The target was a PTS EIIA type-2 domain-containing protein from Pleomorphomonas. Its site comprised mainly helical surfaces, with neighbouring loops and one strand residue.

Target sequence: MELAEMIEPQDVLINHRAASKADLMRDLANLASPRTGIDANTILSLLISRERLGSTGIGSGVAIPHANVPELAASFTLLLRLKQPIDFEAIDEAPVDIIFLTLSPLHKGAAHLSLLASIARNARSAVWLDEVRRAPSPAALHALLAGNAA

The binder was a 125-residue nanobody, numbered sequentially rather than by an antibody scheme.

Starting sequence: EVQLVESGGGLVQPGGSLRLSCAASGFTGRFIVIAWFRQAPGKEREGVSGILISLITTYYADSVKGRFTISSDNAKNTVYLQMNSLRPEDTAVYYCARNDNLSDYADYDGAMDYWGKGTLVTVSS

Computed backbone of the complex, before any changes:
Amino acid sequence: MELAEMIEPQDVLINHRAASKADLMRDLANLASPRTGIDANTILSLLISRERLGSTGIGSGVAIPHANVPELAASFTLLLRLKQPIDFEAIDEAPVDIIFLTLSPLHKGAAHLSLLASIARNARSAVWLDEVRRAPSPAALHALLAGNAA
Amino acid sequence: EVQLVESGGGLVQPGGSLRLSCAASGFTGRFIVIAWFRQAPGKEREGVSGILISLITTYYADSVKGRFTISSDNAKNTVYLQMNSLRPEDTAVYYCARNDNLSDYADYDGAMDYWGKGTLVTVSS
């Protein structure tokens, strides 16, 4: 599975600033709302409920905040690179600067899980993460999601 | 050594319930997929349900949604499949499988690194 097929170029953002995990979660909901047609407070509530079960900070500066959204017609993924890393309560206690927000319809077969698994697999590569952090533009960053970025 | 041991299969009447268990070694704190597959006589093996450990994310095949629930008990390294409202077409050998490499779709059997021996579920009057 290639991440480039799951993320629209307009849904790749860089140089984002957030003061805290709570602020970031609100920012993610506000960014996703116009793209999905789902109320931002609904998205935020679902993200917070999922995060309460355990941090989605998976290590190496990566977090995958995610939720199932009942009214959502199709999956939505946003890639956000922060200007400065923040504390996300990640499992390795490292601050997070790479965010994959993933929202999925209820009962969407294996696609949602497989997308999260693909992100976790890519995040195992320090070389790839270094390239993601150095990408000079959203377009360059999106190109890296294809796995053979030139 | 990774071992996957299924249990809980048996004979049950239509409308009944069964709970399958998959005892797996060493999955706590890891980002891996544990999934249930099933194979009915004369049919291809198909994905039933799966869970991405540590990210607490699940999937269900369309044919079982609303009837089956997958869960994990990380302290016991065990994944469960609660099967309710069973139908004759649910009759199959159910296999627990594990994808450590996260190499492909979670419902694709070719992606799985390890397999259990299976447990038979028969739904019949």

Binding was never measured; all structures and outcomes here were computed predictions. Each mutant was built on the best design so far, its parent, and all mutations refer to binder residues.

## Mutant 1

The Phe31Ile/Leu55Tyr substitution was predicted to reduce affinity sharply, leaving no reliable pose. In the parent, Phe31 of CDR1 lay against target Ile58 and Ile91. Leu55 of CDR2 touched target Ile58 and His66, hydrogen-bonding through its backbone to target Arg50 and His66. Tyrosine may have been too bulky there.

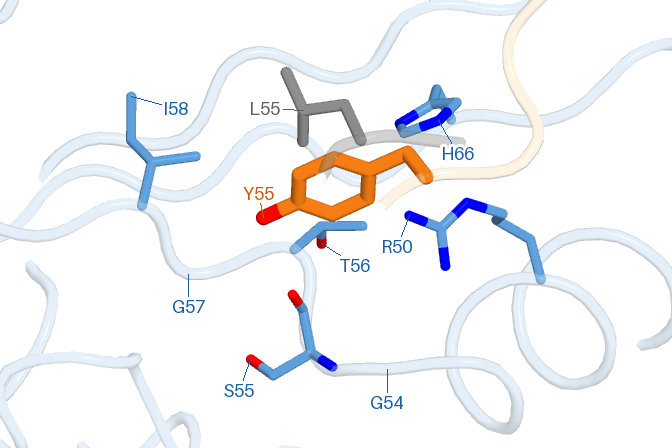
Leu55Tyr overlaid on the parent's pose near target Arg50, Ile58 and His66, with the old side chain gray, the new orange and target residues blue. These views use one predicted model apiece and draw its polar contacts as dashes; a bond that most other predictions lack is treated as absent in the text.

## Mutant 2

Under Leu55Phe/Tyr59Asn/Ser103Arg/Tyr105Gln, the predicted interaction was strongly disfavoured, and the binder could not be placed with confidence. Small polar residues replaced two tyrosines: Tyr59 had covered target Gly109 and Ala110, and Tyr105 target Met1 and Ser114. Lost packing was one plausible cause.

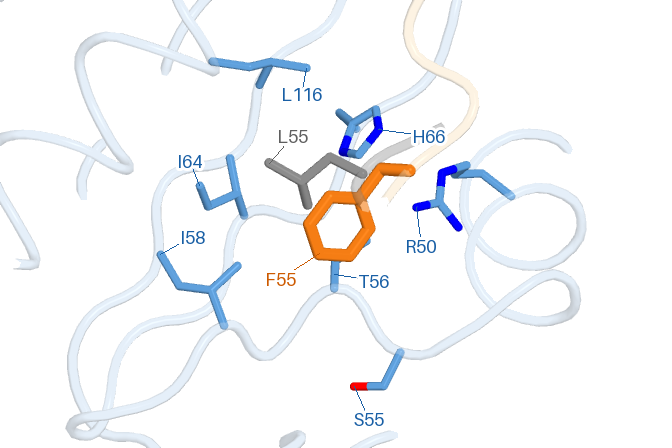
Leu55Phe overlaid on the parent's pose near target Ile58, Ile64 and His66.

## Mutant 3

Ser103Tyr/Tyr105Asn was flagged for a large predicted affinity loss. In CDR3, Tyr103 lay against target Arg121 and made a backbone hydrogen bond with target Met1, while Asn105 touched target Ala111 instead of Met1 and Ser114. Further away, backbone bonds from binder Phe31 to target Arg124 and binder Leu55 to target His66 disappeared, perhaps outweighing the gains.

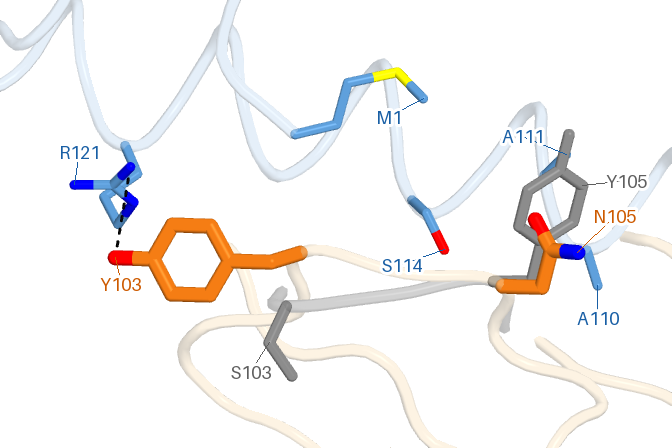
Ser103Tyr/Tyr105Asn near target Met1, Ala111 and Arg121, with the parent overlaid on the new pose.

## Mutant 4

Relative to the parent, Leu52Phe/Thr57Asp/Tyr59Ser/Ser103Phe made a far poorer predicted binder, with no dependable pose. Binder Leu52 and Thr57 had both rested on target Leu113 and Leu116. Burying aspartate's charge against these leucines could have been costly, although the other mutations may have contributed.

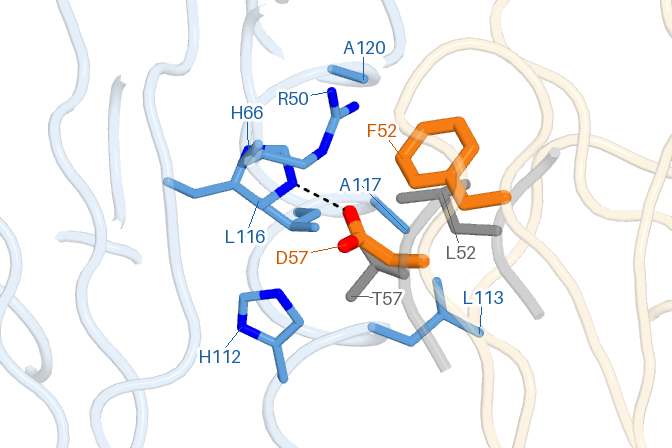
Leu52Phe/Thr57Asp near target His66, Leu113 and Leu116.

## Mutant 5

The Phe31Leu/Val33Ile substitution enhanced predicted affinity and became the new parent. Leu31 gave up target Ile91 but kept its contact with target Ile58 and its backbone bond to target Arg124. Ile33, like the smaller valine, sat against target Leu113, and binder Leu55 gained target Thr56. A better hydrophobic fit was plausible, though neither mutation was tested alone.

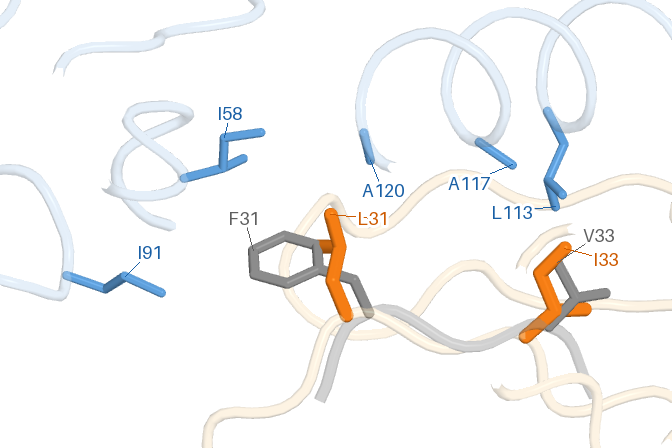
Phe31Leu/Val33Ile near target Ile58, Ile91 and Leu113.

## Mutant 6

With Asn101Val/Ala106Val, binding was predicted to be heavily disfavoured, and no credible pose emerged. Binder Asn101 had only grazed target Arg121 and Arg124, while binder Ala106 had bonded to target Ser114 through its backbone. These contacts did not explain so large a loss.

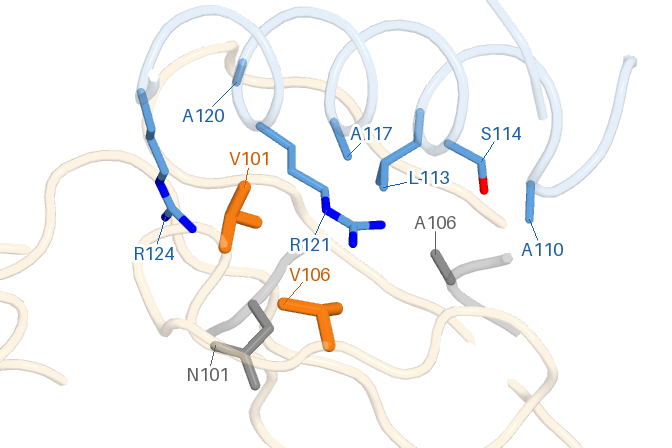
Asn101Val/Ala106Val overlaid on the parent's pose near target Ser114, Arg121 and Arg124.

## Mutant 7

Leu31His/Thr57Ser/Tyr59Phe/Asp104Pro drew a flag for a major drop in predicted affinity. The pose shifted: His31 left target Ile58 for Ala120, Arg121 and Arg124. Ser57 still bonded to target His66 but lost target Leu113 and Leu116, while Phe59 picked up target Leu113 and Pro104 reached target Glu2. Binder Leu55 lost its bond to target His66, suggesting that CDR2 was less well seated.

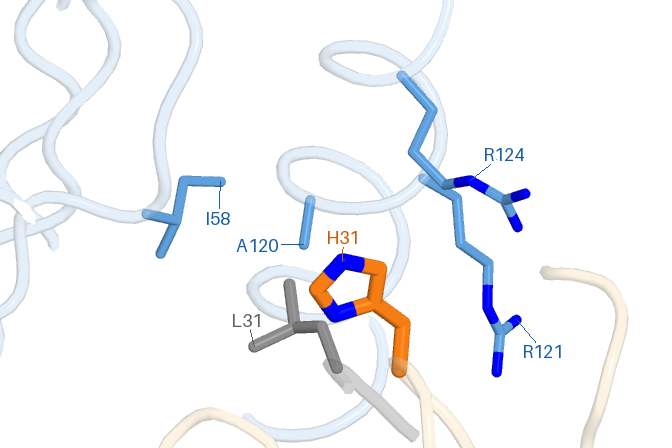
Leu31His near target Ile58, Ala120, Arg121 and Arg124.

## Mutant 8

Ile33Val/Ile56Val/Asp100Ser/Leu102Val made the nanobody a much poorer predicted binder than its parent, without a trustworthy pose. All four side chains shrank. Binder Ile56 had contacted target Arg50 and Leu53, and binder Leu102 target Ala117, Ala120 and Arg124, so the valines may have fallen short of these surfaces.

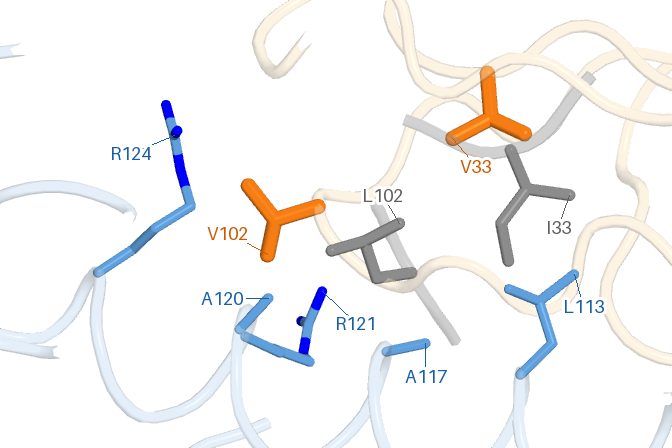
Ile33Val/Leu102Val near target Leu113, Ala117, Ala120 and Arg124.

## Mutant 9

The Asn101Val/Asp104Pro substitution greatly reduced predicted affinity and left the pose uncertain. Both original residues had been peripheral, Asp104 just brushing target Ser114. Asn101Val was shared with mutant 6, hinting that the asparagine supported CDR3's shape in a way that branched valine could not.

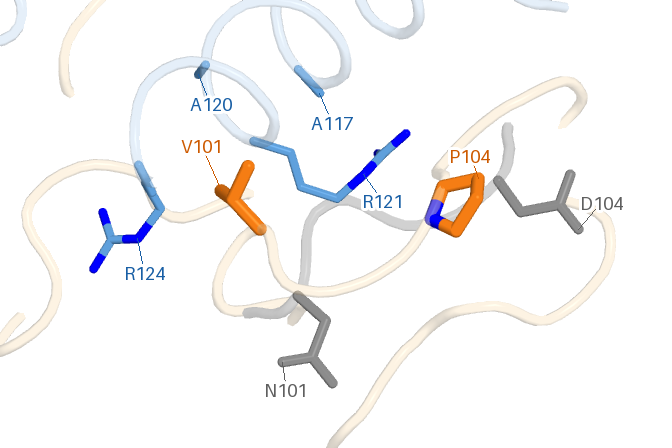
Asn101Val/Asp104Pro near target Ala117, Arg121 and Arg124.

## Mutant 10

Under Leu52Val/Asp100Phe, the modelled interaction was strongly disfavoured, with no convincing placement. Valine shortened a side chain that had reached target Leu113 and Leu116. Phenylalanine removed a negative charge from a residue whose backbone had bonded to target Arg124. Either could have been responsible.

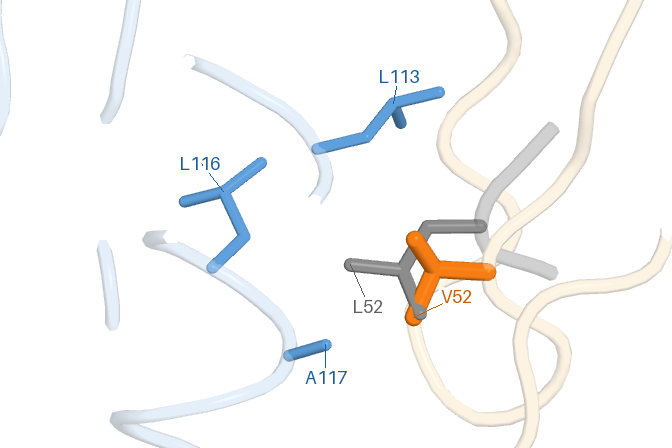
Leu52Val near target Leu113, Leu116 and Ala117.

## Mutant 11

The flag on Leu31Gln/Thr57Trp was a predicted affinity loss, though a milder one. Gln31 retained target Ile58 and the backbone bond to target Arg124. Trp57 spread across target His66, Asn68, Ser104, His112, Leu113 and Leu116, hydrogen-bonding to the target Gly109 backbone instead of His66. Binder Asp104 gained a salt bridge with target Arg121, but binder Tyr105 and Ala106 lost target Ser114. The large ring may have pushed CDR3 out of place.

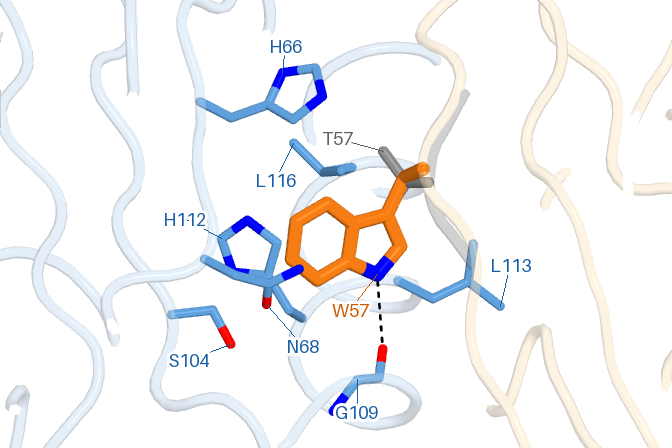
Thr57Trp near target His66, Gly109, Leu113 and Leu116.

## Mutant 12

Against the parent, Gly50Tyr/Ile51Leu/Leu55Glu/Leu102Val was predicted to be a far poorer binder and had no reliable pose. Binder Gly50 and Ile51 had lain at the fringe of target Leu113, where a tyrosine may not have fitted. Glu55 also put charge where leucine had met target Thr56, Ile58 and His66.

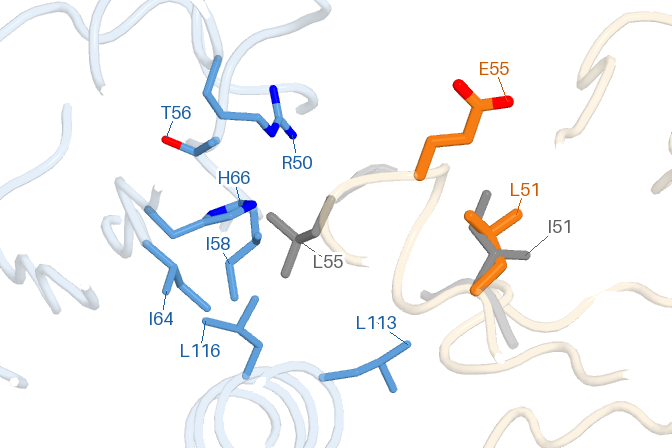
Ile51Leu/Leu55Glu overlaid on the parent's pose near target Ile58, His66 and Leu113.

## Mutant 13

The Gly29Leu/Leu55Tyr/Thr57Leu/Asn101Val substitution cut predicted affinity steeply, and no placement was credible. Binder Gly29 had only skimmed target Ile91, while Leu57 lacked threonine's hydroxyl for bonding to target His66. Leu55Tyr and Asn101Val had both accompanied earlier losses, so little could be inferred about the other two.

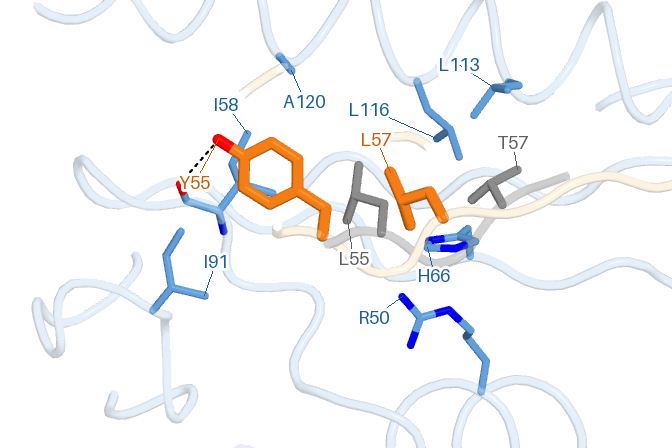
Leu55Tyr/Thr57Leu near target Ile58, His66, Leu113 and Leu116.

## Mutant 14

Under Ser54Ala/Thr57Ala/Asp104Pro/Ala106Val, the predicted interaction was favoured, and all four mutations were carried forward. Ala54 stayed marginal, near target Arg50 and Ser55. Ala57 kept only target Leu113, so threonine's bond to target His66 was dispensable here, and binder Leu55 traded its packing against His66 for target Ile64.

Pro104 lay against target Ser114 and took over the backbone bond previously made by binder Ala106, freeing Val106 to cover target Ala110 and Leu113. Proline may have stiffened CDR3 in a suitable shape. Both CDR3 mutations had earlier fared badly beside Asn101Val, which strengthened the suspicion of that change.

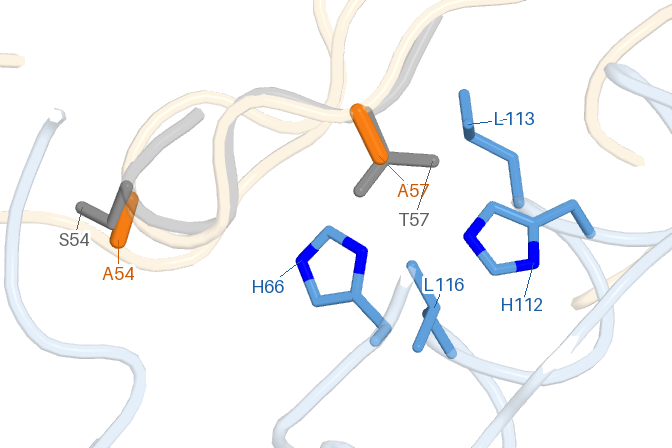
Ser54Ala/Thr57Ala near target His66, Leu113 and Leu116.

## Mutant 15

Leu52Val/Ala54Gly/Leu55Ile/Asp100Ser was flagged for a severe predicted affinity loss, with the pose unresolved. Valine and isoleucine branch closer to the backbone than leucine, and may have fitted poorly against target Leu113 and Leu116, and Ile58 and Ile64, respectively. Glycine could also have loosened CDR2.

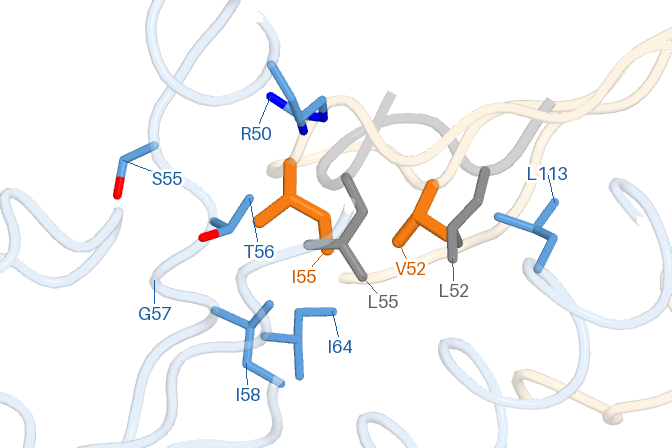
Leu52Val/Leu55Ile near target Ile58, Ile64 and Leu113.

## Mutant 16

Compared with the parent, Gly50Arg/Tyr59Leu made a much poorer predicted binder. Both new residues packed against target Leu113, and Leu59 retained target Gly109 and Ala110. However, binder Pro104 lost target Ser114, and framework Lys65 lost its hydrogen bond to the target His107 backbone. Crowding around target Leu113 may have disturbed both.

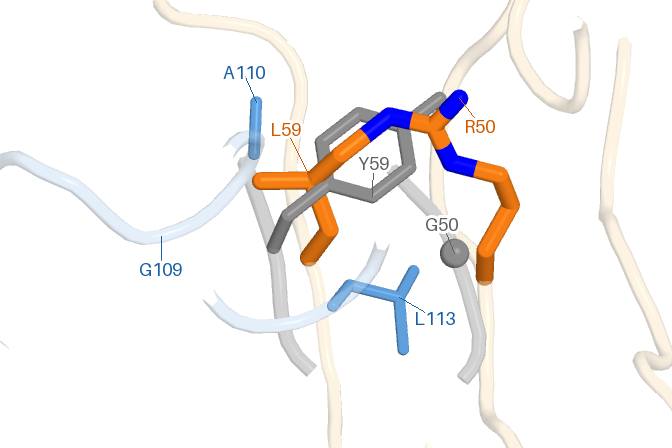
Gly50Arg/Tyr59Leu near target Gly109, Ala110 and Leu113.

## Mutant 17

The Leu31Ile/Leu52Phe/Leu55Ile/Tyr59Asp substitution markedly reduced predicted affinity. Ile31 lost target Ala120, and Phe52 moved from target Leu113 towards Ala120. Ile55 kept its backbone bonds but exchanged target Ile58 and Ile64 for His66 and Leu116. Asp59 bonded to the target Leu113 backbone, yet brought charge onto a nonpolar patch, which was probably unfavourable.

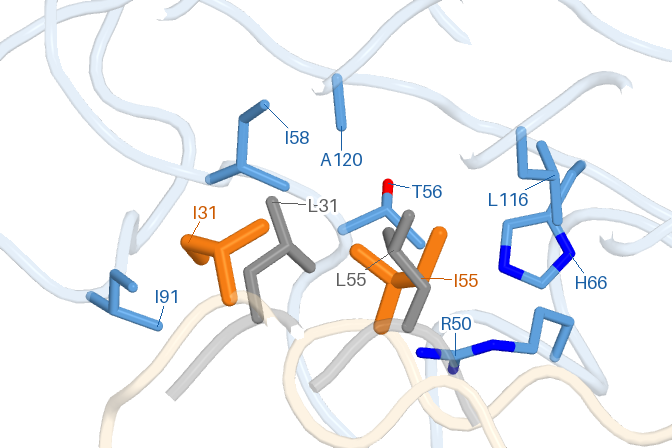
Leu31Ile/Leu55Ile near target Ile58, His66, Leu116 and Ala120.

## The final design

Mutant 14 was the best overall, carrying Phe31Leu/Val33Ile/Ser54Ala/Thr57Ala/Asp104Pro/Ala106Val. It was predicted to bind far better than the starting design, with a confidently modelled interface.

Final sequence: EVQLVESGGGLVQPGGSLRLSCAASGFTGRLIIIAWFRQAPGKEREGVSGILIALIATYYADSVKGRFTISSDNAKNTVYLQMNSLRPEDTAVYYCARNDNLSPYVDYDGAMDYWGKGTLVTVSS

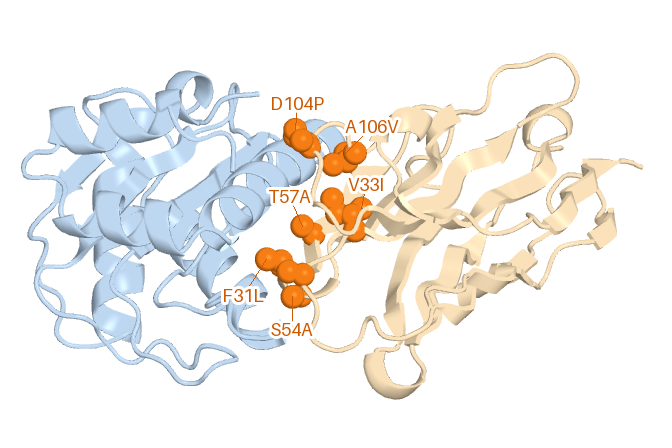
The final complex, with the target pale blue, the binder pale orange and side chains differing from the start as orange spheres.

The predictions favoured moderately sized aliphatic residues on the target's hydrophobic surfaces: binder Leu31 and Leu55 around target Ile58, Leu52 on target Leu113 and Leu116, Ile56 on target Leu53, and Leu102 along target Ala117 to Arg124. They also favoured a small Ala57 and Val106 beside target Leu113, Tyr59 over target Gly109 and Ala110, and Pro104 at target Ser114.

Polar anchoring came mostly from the binder's backbone, with Leu55 bonding to target Arg50 and His66, Leu31 and Asp100 to target Arg124, and Pro104 to target Ser114.

Because mutations came in groups, individual preferences remained inferences. The predictions argued against replacing binder Leu52, Leu55, Tyr59, Asp100, Asn101 or Leu102, enlarging binder Gly50, or placing charge against the target's leucines. New contacts generally did not pay when existing backbone bonds were lost without replacement.